The target was UPF0235 protein CMH81_03230, from Nitrospirales.

Target sequence: MGRPLVATSQNSTIVTVRVLPRSSHDKICGVVDGIIRLRVSAPPVDGKANARCITLLSKELGIPVSAVQIMRGERSRVKLLRIQGMSEHEIFTKLE

Starting nanobody, numbered sequentially along the chain: EVQLVESGGGLVQAGGSLRLSCVASGIISISTWMAWYRQPPGNERDWVATIDGSEKFYADSVKGRFTVSRDNAKNTLYLQMNSLEPEDTATYYCWDSRKEIWGQGTLVTVSS

Predicted structure:
């Protein structure tokens, strides 16, 4: 029985991000229970928070901003993101 | 109060199948975005699968073997697990995006 190929550098990974109450600086707060926790200097439900989350993850993962896409939760503190070019293990290792 | 209750876990031999259920109570309908996670013994909780409306996403380690689905009439989220491997041994949790709550978990043990 054939299985789908394991993700390569061209595959995308789905992650869940929890945006914690705002702070003066954007930062990754870690991975807890498989959910990425971060803070940005904008209210979590604001559209500005979305741009800051994308920029922060792009910087911390070393990937272009175009590789980070919000799939759901644009106006929510819990967001579903697609990250292209990295496996879940690679992502969580860099963010812990 | 909203509660999630997982069931369907148990002991199964490698190569076997199980179907997990997560029943939500205290709400009219389950969230369109829900997920399954698992926590292997002595390890952190890992993402397994997400359903968002009709879209389904899977961790690389389970693609082709696991299928997430839902029955809105029963407020139930499912995880069909086929071709189970010892590495799938974990407590499986469902998670609801709207309430940001977890179920209590159901233990799956896969023996070689």
């Amino acid at each position: 029985m054939g299985r789908p190929l394991v993700a390569t550098s061209q595959n995308s990974t789905i992650v869940t991000v929890r945006v914690l109450p705002r702070s003066s600086h954007d930062k990754i707060c870690g991975v807890v229970d498989g959910i990425i926790r971060l803070r940005v200097s904008a209210p979590p439900v604001d559209g500005k928070a979305n741009a800051r989350c994308i920029t922060l993850l792009s910087k911390e993962l070393g990937i272009p901003v175009s590789a980070v896409q919000i799939m759901r939760g644009e106006r929510s503190r819990v967001k579903l993101l697609r990250i292209q070019g990295m496996s879940e293990h690679e992502i969580f290792t860099k963010l812990e | 109060e909203v509660q999630l209750v997982e069931s369907g876990g148990g002991l199964v031999q490698a190569g076997g199948s199980l179907r997990l259920s997560c029943v939500a109570s205290g709400i009219i309908s389950i969230s369109t975005w829900m997920a399954w996670y698992r926590q292997p013994p002595g390890n952190e909780r890992d993402w397994v699968a997400t359903i968002d409306g009709s879209e389904k996403f899977y961790a690389d380690s389970v693609k082709g073997r696991f299928t997430v689905s839902r029955d809105n009439a029963k407020n139930t989220l499912y995880l069909q697990m086929n071709s189970l491997e010892p590495e799938d041994t974990a407590t499986y949790y469902c998670w609801d995006s709207r309430k940001e709550i977890w179920g209590q978990g159901t233990l799956v043990t896969v023996s070689s």

All structures and binding outcomes here were computed, not measured.

We began with two replacements in the binder, T32S in CDR1 and D52M in CDR2. Both original residues met the target's R72, T32 through a hydrogen bond and D52 through packing and a salt bridge. The predicted effect on affinity was severely detrimental, and the starting design remained the running best. No reliable binding pose emerged. Methionine cannot pair with arginine's charge, which was one plausible cause, although the replacements were not separated.

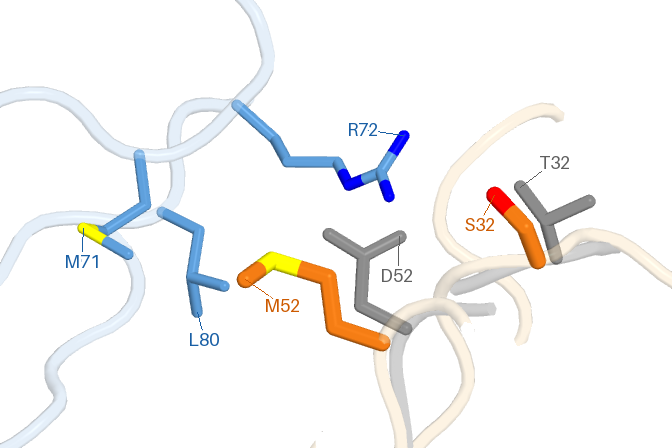
D52M and T32S near the target's M71, R72 and L80, with old side chains in gray, new ones in orange and target residues in blue. Dashes in these pictures mark polar contacts in a single prediction; the text goes by what most predictions agree on, which may be fewer bonds.

The next mutant combined T32Q with T50R, replacing the threonine bonded to the target's R72 and a CDR2 threonine that rested against its L80. The pair reduced predicted affinity. The binder settled differently: Q32 found no lasting partner, while R50 hydrogen-bonded to the backbone of the target's G85 and formed a salt bridge with its E90. A long, charged arginine probably fitted poorly beside leucine, and its new bonds came with a less favorable arrangement.

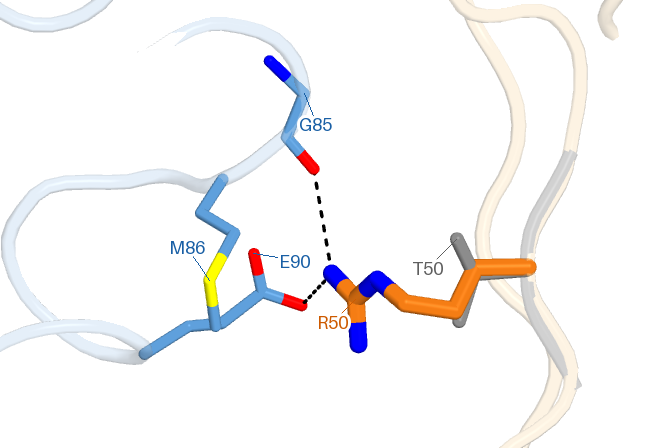
T50R with the target's G85, M86 and E90.

Then came I30P in CDR1 and R98I in CDR3, where neither original residue had a stable contact with the target. Predicted binding moved neither up nor down appreciably, so we kept the starting design. The new residues also stayed off the target, which probably explained the tolerance. The binder's T32 lost its hydrogen bond to the target's R72, suggesting that this bond was dispensable.

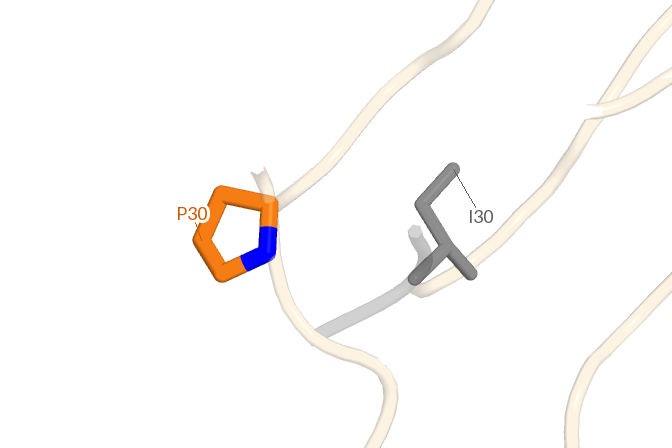
I30P, with no target residue close enough to be drawn.

The fourth mutant carried D52E, F57P and E100N. Binder D52 had paired with the target's R72, and F57, also in CDR2, had leaned on its I14. E100, in CDR3, had lain against the target's R18 and V78 and formed salt bridges with R18 and R77. The predicted affinity trailed far behind that of the running best, and the binder could not be placed reliably. A lengthened acid, a backbone-restricting proline or the missing charge could each have been responsible.

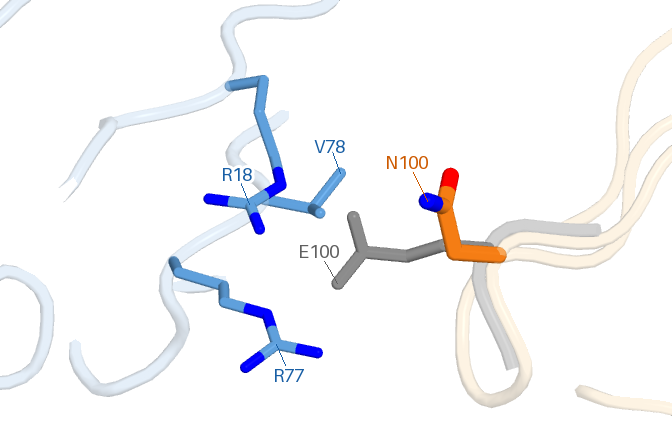
E100N beside the target's R18, R77 and V78.

We next tried T32R, F57Y and E100Q, changing the binder's partners for the target's R72, its I14 and its R18–R77 pair, respectively. The prediction suggested a far weaker binder than the running best, with no trustworthy pose. Arginine at 32 could have repelled the target's R72, while glutamine kept glutamate's shape without its charge. The tyrosine's contribution could not be judged in that company.

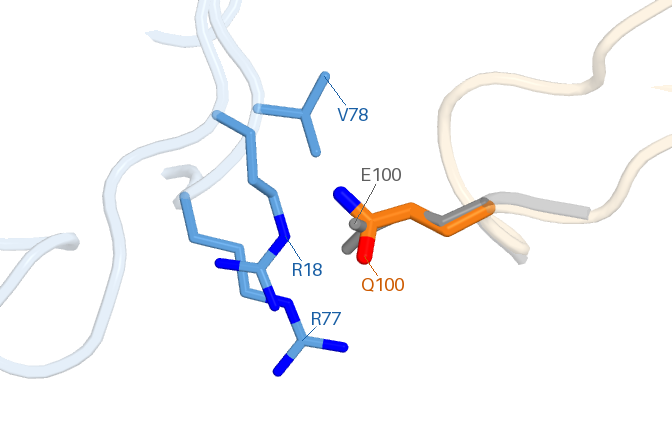
E100Q beside the target's R18, R77 and V78.

Another mutant joined T32S to W33F in CDR1. Binder T32 had bonded to the target's R72, and W33 had spread across its T16, R72, V78, K79 and L80, all on strands. The expected effect on affinity was strongly detrimental, and no dependable complex formed. Phenylalanine's smaller ring may have covered too little of that broad surface, though the serine was also present.

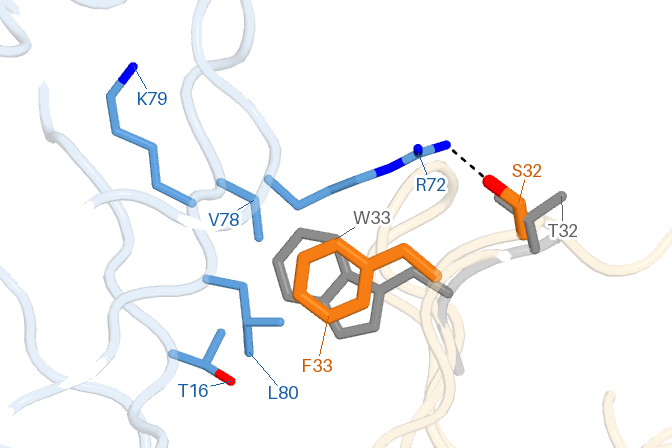
W33F and T32S with the target's T16, R72, V78, K79 and L80.

The following mutant changed CDR2 with E55K and F57Y. Binder E55 had no persistent contact, and F57 rested on the target's I14. These replacements enhanced predicted affinity, and the mutant became the running best. Y57 kept I14 and also reached the target's M71, while K55 stayed clear. Elsewhere, the binder's R45 lost its backbone hydrogen bond to the target's G34. Wider aromatic coverage of nonpolar side chains was a plausible source of the gain, but the charge reversal at 55 may have contributed.

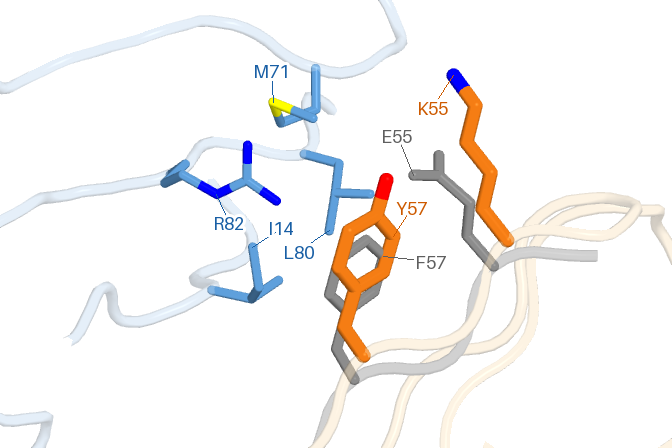
F57Y and E55K with the target's I14, M71, L80 and R82.

On that background we made Y57F and S97G. Binder Y57 lay against the target's I14 and M71, and S97, in CDR3, only grazed its V78. Predicted binding went sharply downward, without a credible pose. Phenylalanine had supported a pose in the starting design, so suspicion fell partly on the glycine, which could have loosened CDR3.

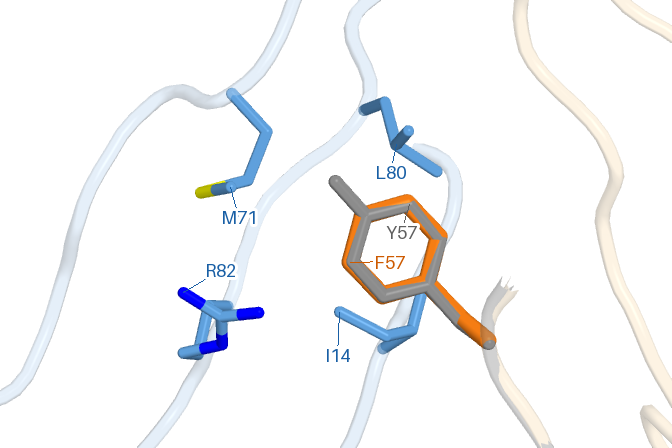
Y57F near the target's I14, M71, L80 and R82.

We changed the same binder positions with Y57Q and S97I, again replacing the ring on the target's I14 and M71 and the serine near its V78. The computed affinity fell well short of the running best, and the binder's placement was uncertain. Glutamine offered a polar amide to a nonpolar patch, and branched isoleucine may have crowded the serine's space.

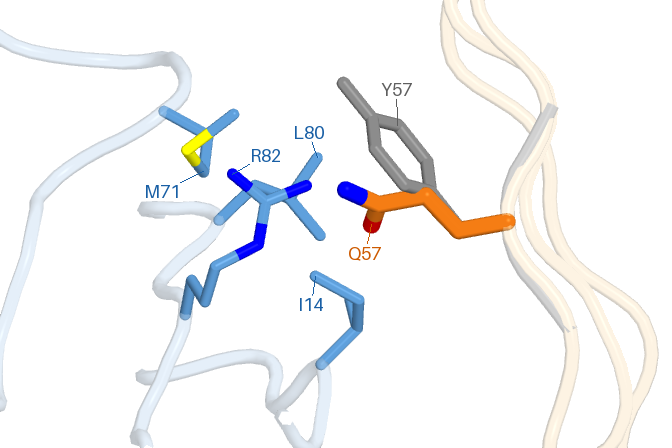
Y57Q near the target's I14, M71, L80 and R82.

Next were T32I and T50G, at the threonines that bonded to the target's R72 and touched its L80. Together they were predicted to make the binder much less potent, and no convincing pose appeared. Glycine left no side chain to meet the leucine, and isoleucine put a nonpolar group beside arginine. Either could have mattered.

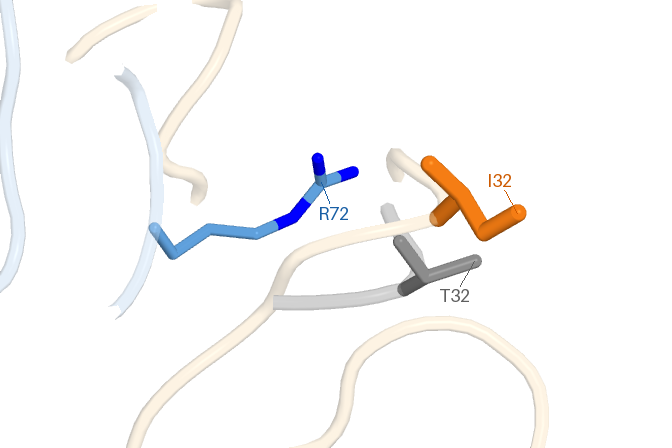
T32I beside the target's R72.

The next mutant altered CDR3 with W95N and E100Y. Binder W95 had covered the target's T16, I35 and V78, and E100 had paired with its R18 and R77. The modelled effect on affinity was heavily detrimental, leaving no well-defined complex. Losing a large nonpolar surface along with a complementary charge probably removed much of this loop's hold.

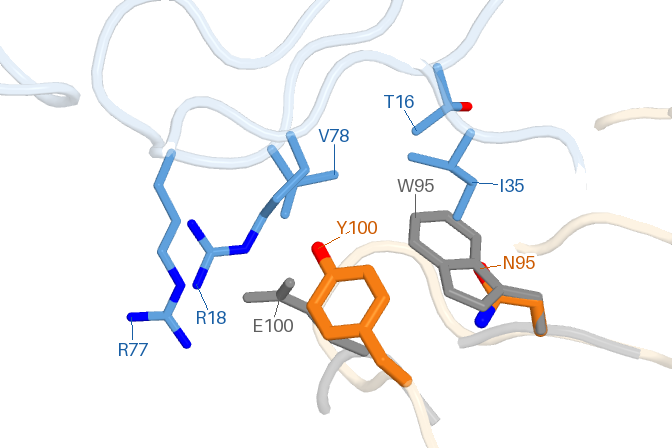
E100Y and W95N with the target's T16, R18, I35, R77 and V78.

We then combined S29D and T32S in CDR1 with R98I in CDR3. Of the original residues, only T32 had a regular contact, its hydrogen bond to the target's R72. The combination raised predicted affinity and became the running best, with K55 and Y57 retained. D29 and I98 stayed off the target, and S32 just brushed R72. However, the backbone of binder S31 now hydrogen-bonded to R72, while W33 lost contact with the target's T16.

CDR1 may have shifted favorably, and the more negative net charge may have suited this arginine-rich surface. No single replacement could take the credit. Still, serine was evidently acceptable here, which pointed toward D52M and W33F as the trouble in the earlier T32S mutants.

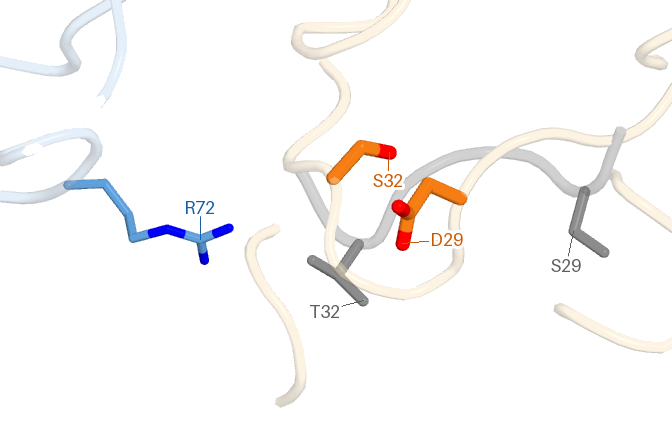
T32S and S29D with the target's R72.

From this design we made Y57F, W95Y and S97T. Binder Y57 had met the target's I14 and M71, W95 its T16, I35 and V78, and S97 just the edge of V78. Predicted binding dropped steeply, with no reliable pose. Each replacement looked conservative, but smaller aromatic side chains and an added branch at 97 may together have spoiled the fit.

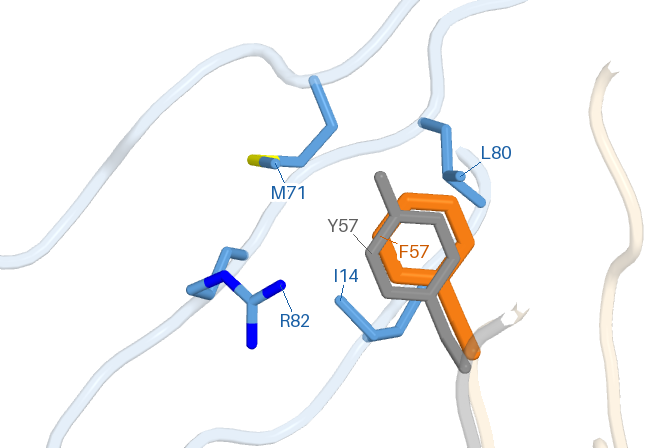
Y57F near the target's I14, M71, L80 and R82.

D52E and E100P followed, replacing the binder acids paired with the target's R72 and with its R18 and R77. The expected affinity lay far below that of the running best, and the complex was poorly defined. Proline removed a charge and could have bent CDR3, while glutamate at 52 kept the charge but may have overreached.

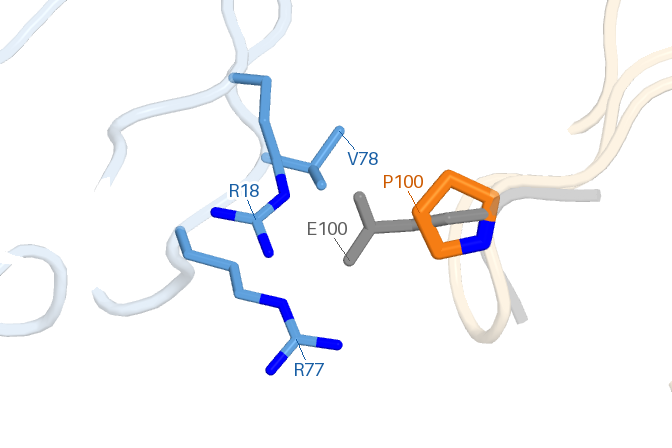
E100P beside the target's R18, R77 and V78.

Another mutant brought together T50A, S97T and E100Y. Binder T50 had touched the target's L80, S97 had skimmed V78, and E100 had engaged R18, R77 and V78. The prediction indicated a much less potent binder that could not be positioned with confidence. Tyrosine could not supply the salt bridges, and alanine offered less surface to the leucine, but the individual costs remained unknown.

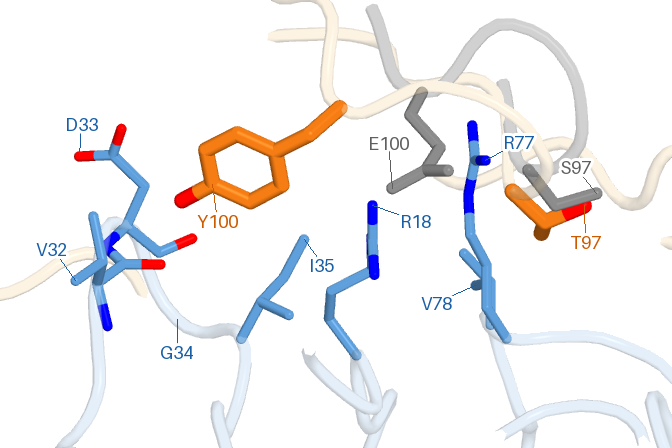
E100Y and S97T with target residues including R18, I35, R77 and V78.

We tried Y57M with S97D, replacing the tyrosine against the target's I14 and M71 and the serine at the edge of its V78. The predicted effect on affinity was again severely detrimental, and no trustworthy pose emerged. Methionine was nonpolar but lacked a flat ring, and aspartate may have put an unwelcome charge beside valine.

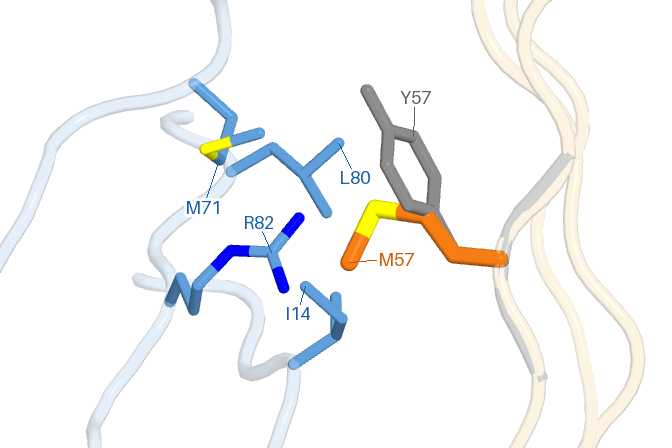
Y57M near the target's I14, M71, L80 and R82.

The next pair was S31R and S97N. Binder S31 had bonded to the target's R72 through its backbone, and S97 had lightly touched V78. These replacements greatly reduced predicted affinity. Yet R31 kept the backbone bond and N97 still grazed V78, so the contacts did not explain the loss. Repulsion between the arginines or strain in CDR3 were possibilities.

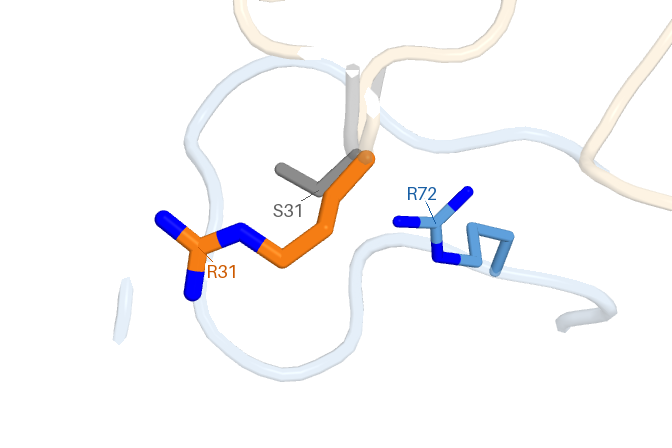
S31R beside the target's R72.

We also made S31G, K56T and K99L. Binder S31 supplied the backbone bond to the target's R72, whereas the lysines, in CDR2 and CDR3, had no lasting contacts. Predicted binding turned sharply downward. G31 preserved the bond, and T56 and L99 stayed off the target, so again the contacts offered no explanation. The replaced residues may have helped shape their loops.

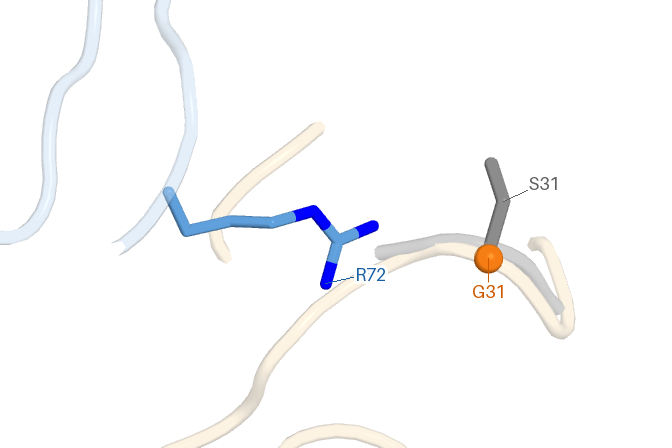
S31G beside the target's R72.

Then came D52Q and E100D, at the binder's salt-bridge partners for the target's R72 and for its R18 and R77. The computed affinity trailed the running best by a wide margin, with no dependable pose. Glutamine removed the charge at 52, and the shorter aspartate at 100 may have struggled to reach the arginines.

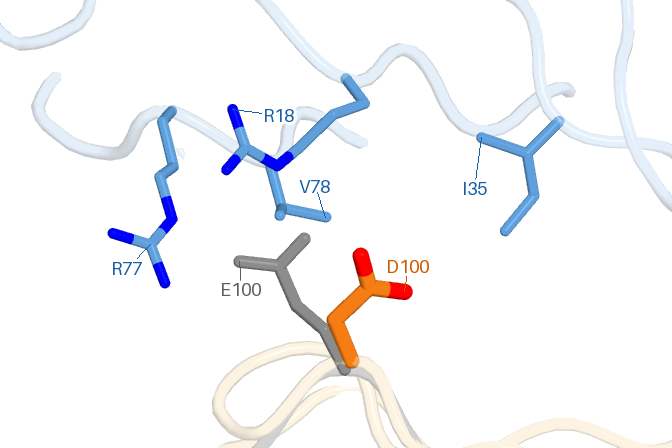
E100D with the target's R18, I35, R77 and V78.

The best design overall was the twelfth mutant, carrying S29D, T32S, E55K, F57Y and R98I. Its predicted binding was far better than the starting design's, though the modelled interface was only moderately certain.

Final sequence: EVQLVESGGGLVQAGGSLRLSCVASGIIDISSWMAWYRQPPGNERDWVATIDGSKKYYADSVKGRFTVSRDNAKNTLYLQMNSLEPEDTATYYCWDSIKEIWGQGTLVTVSS

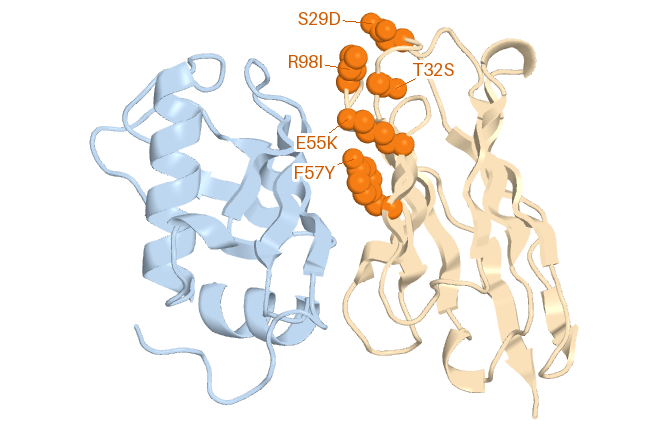
The final complex, with the target in pale blue, the binder in pale orange and the side chains that differ from the start as orange spheres.

So what did this target want? The predictions favored broad aromatic side chains over its strands: binder W33 on R72, V78, K79 and L80, W95 on T16, I35 and V78, and Y57 on I14 and M71, with a compact T50 against L80. They also favored acids facing the target's arginines, with binder D52 at R72 and E100 at R18 and R77. The backbone of binder S31 added a further bond to R72.

The framework contributed too, although we never varied these positions. Binder Y37, R45 and W102 met the target's D33–I35 stretch, and W47 lay on its I14 and made a backbone hydrogen bond to E88. Binder D46 sat near that same E88, a possible source of repulsion.

The predictions argued against shrinking the tryptophans, giving up the tyrosine, neutralizing or resizing the acids, or replacing T50. They favored serine at binder positions 31 and 97, despite the modest contacts there, and a small polar residue at 32. Because every mutant combined replacements, these preferences were inferences from groups of changes. The predicted gains came from keeping the tryptophans and salt bridges in place while adjusting the residues around them.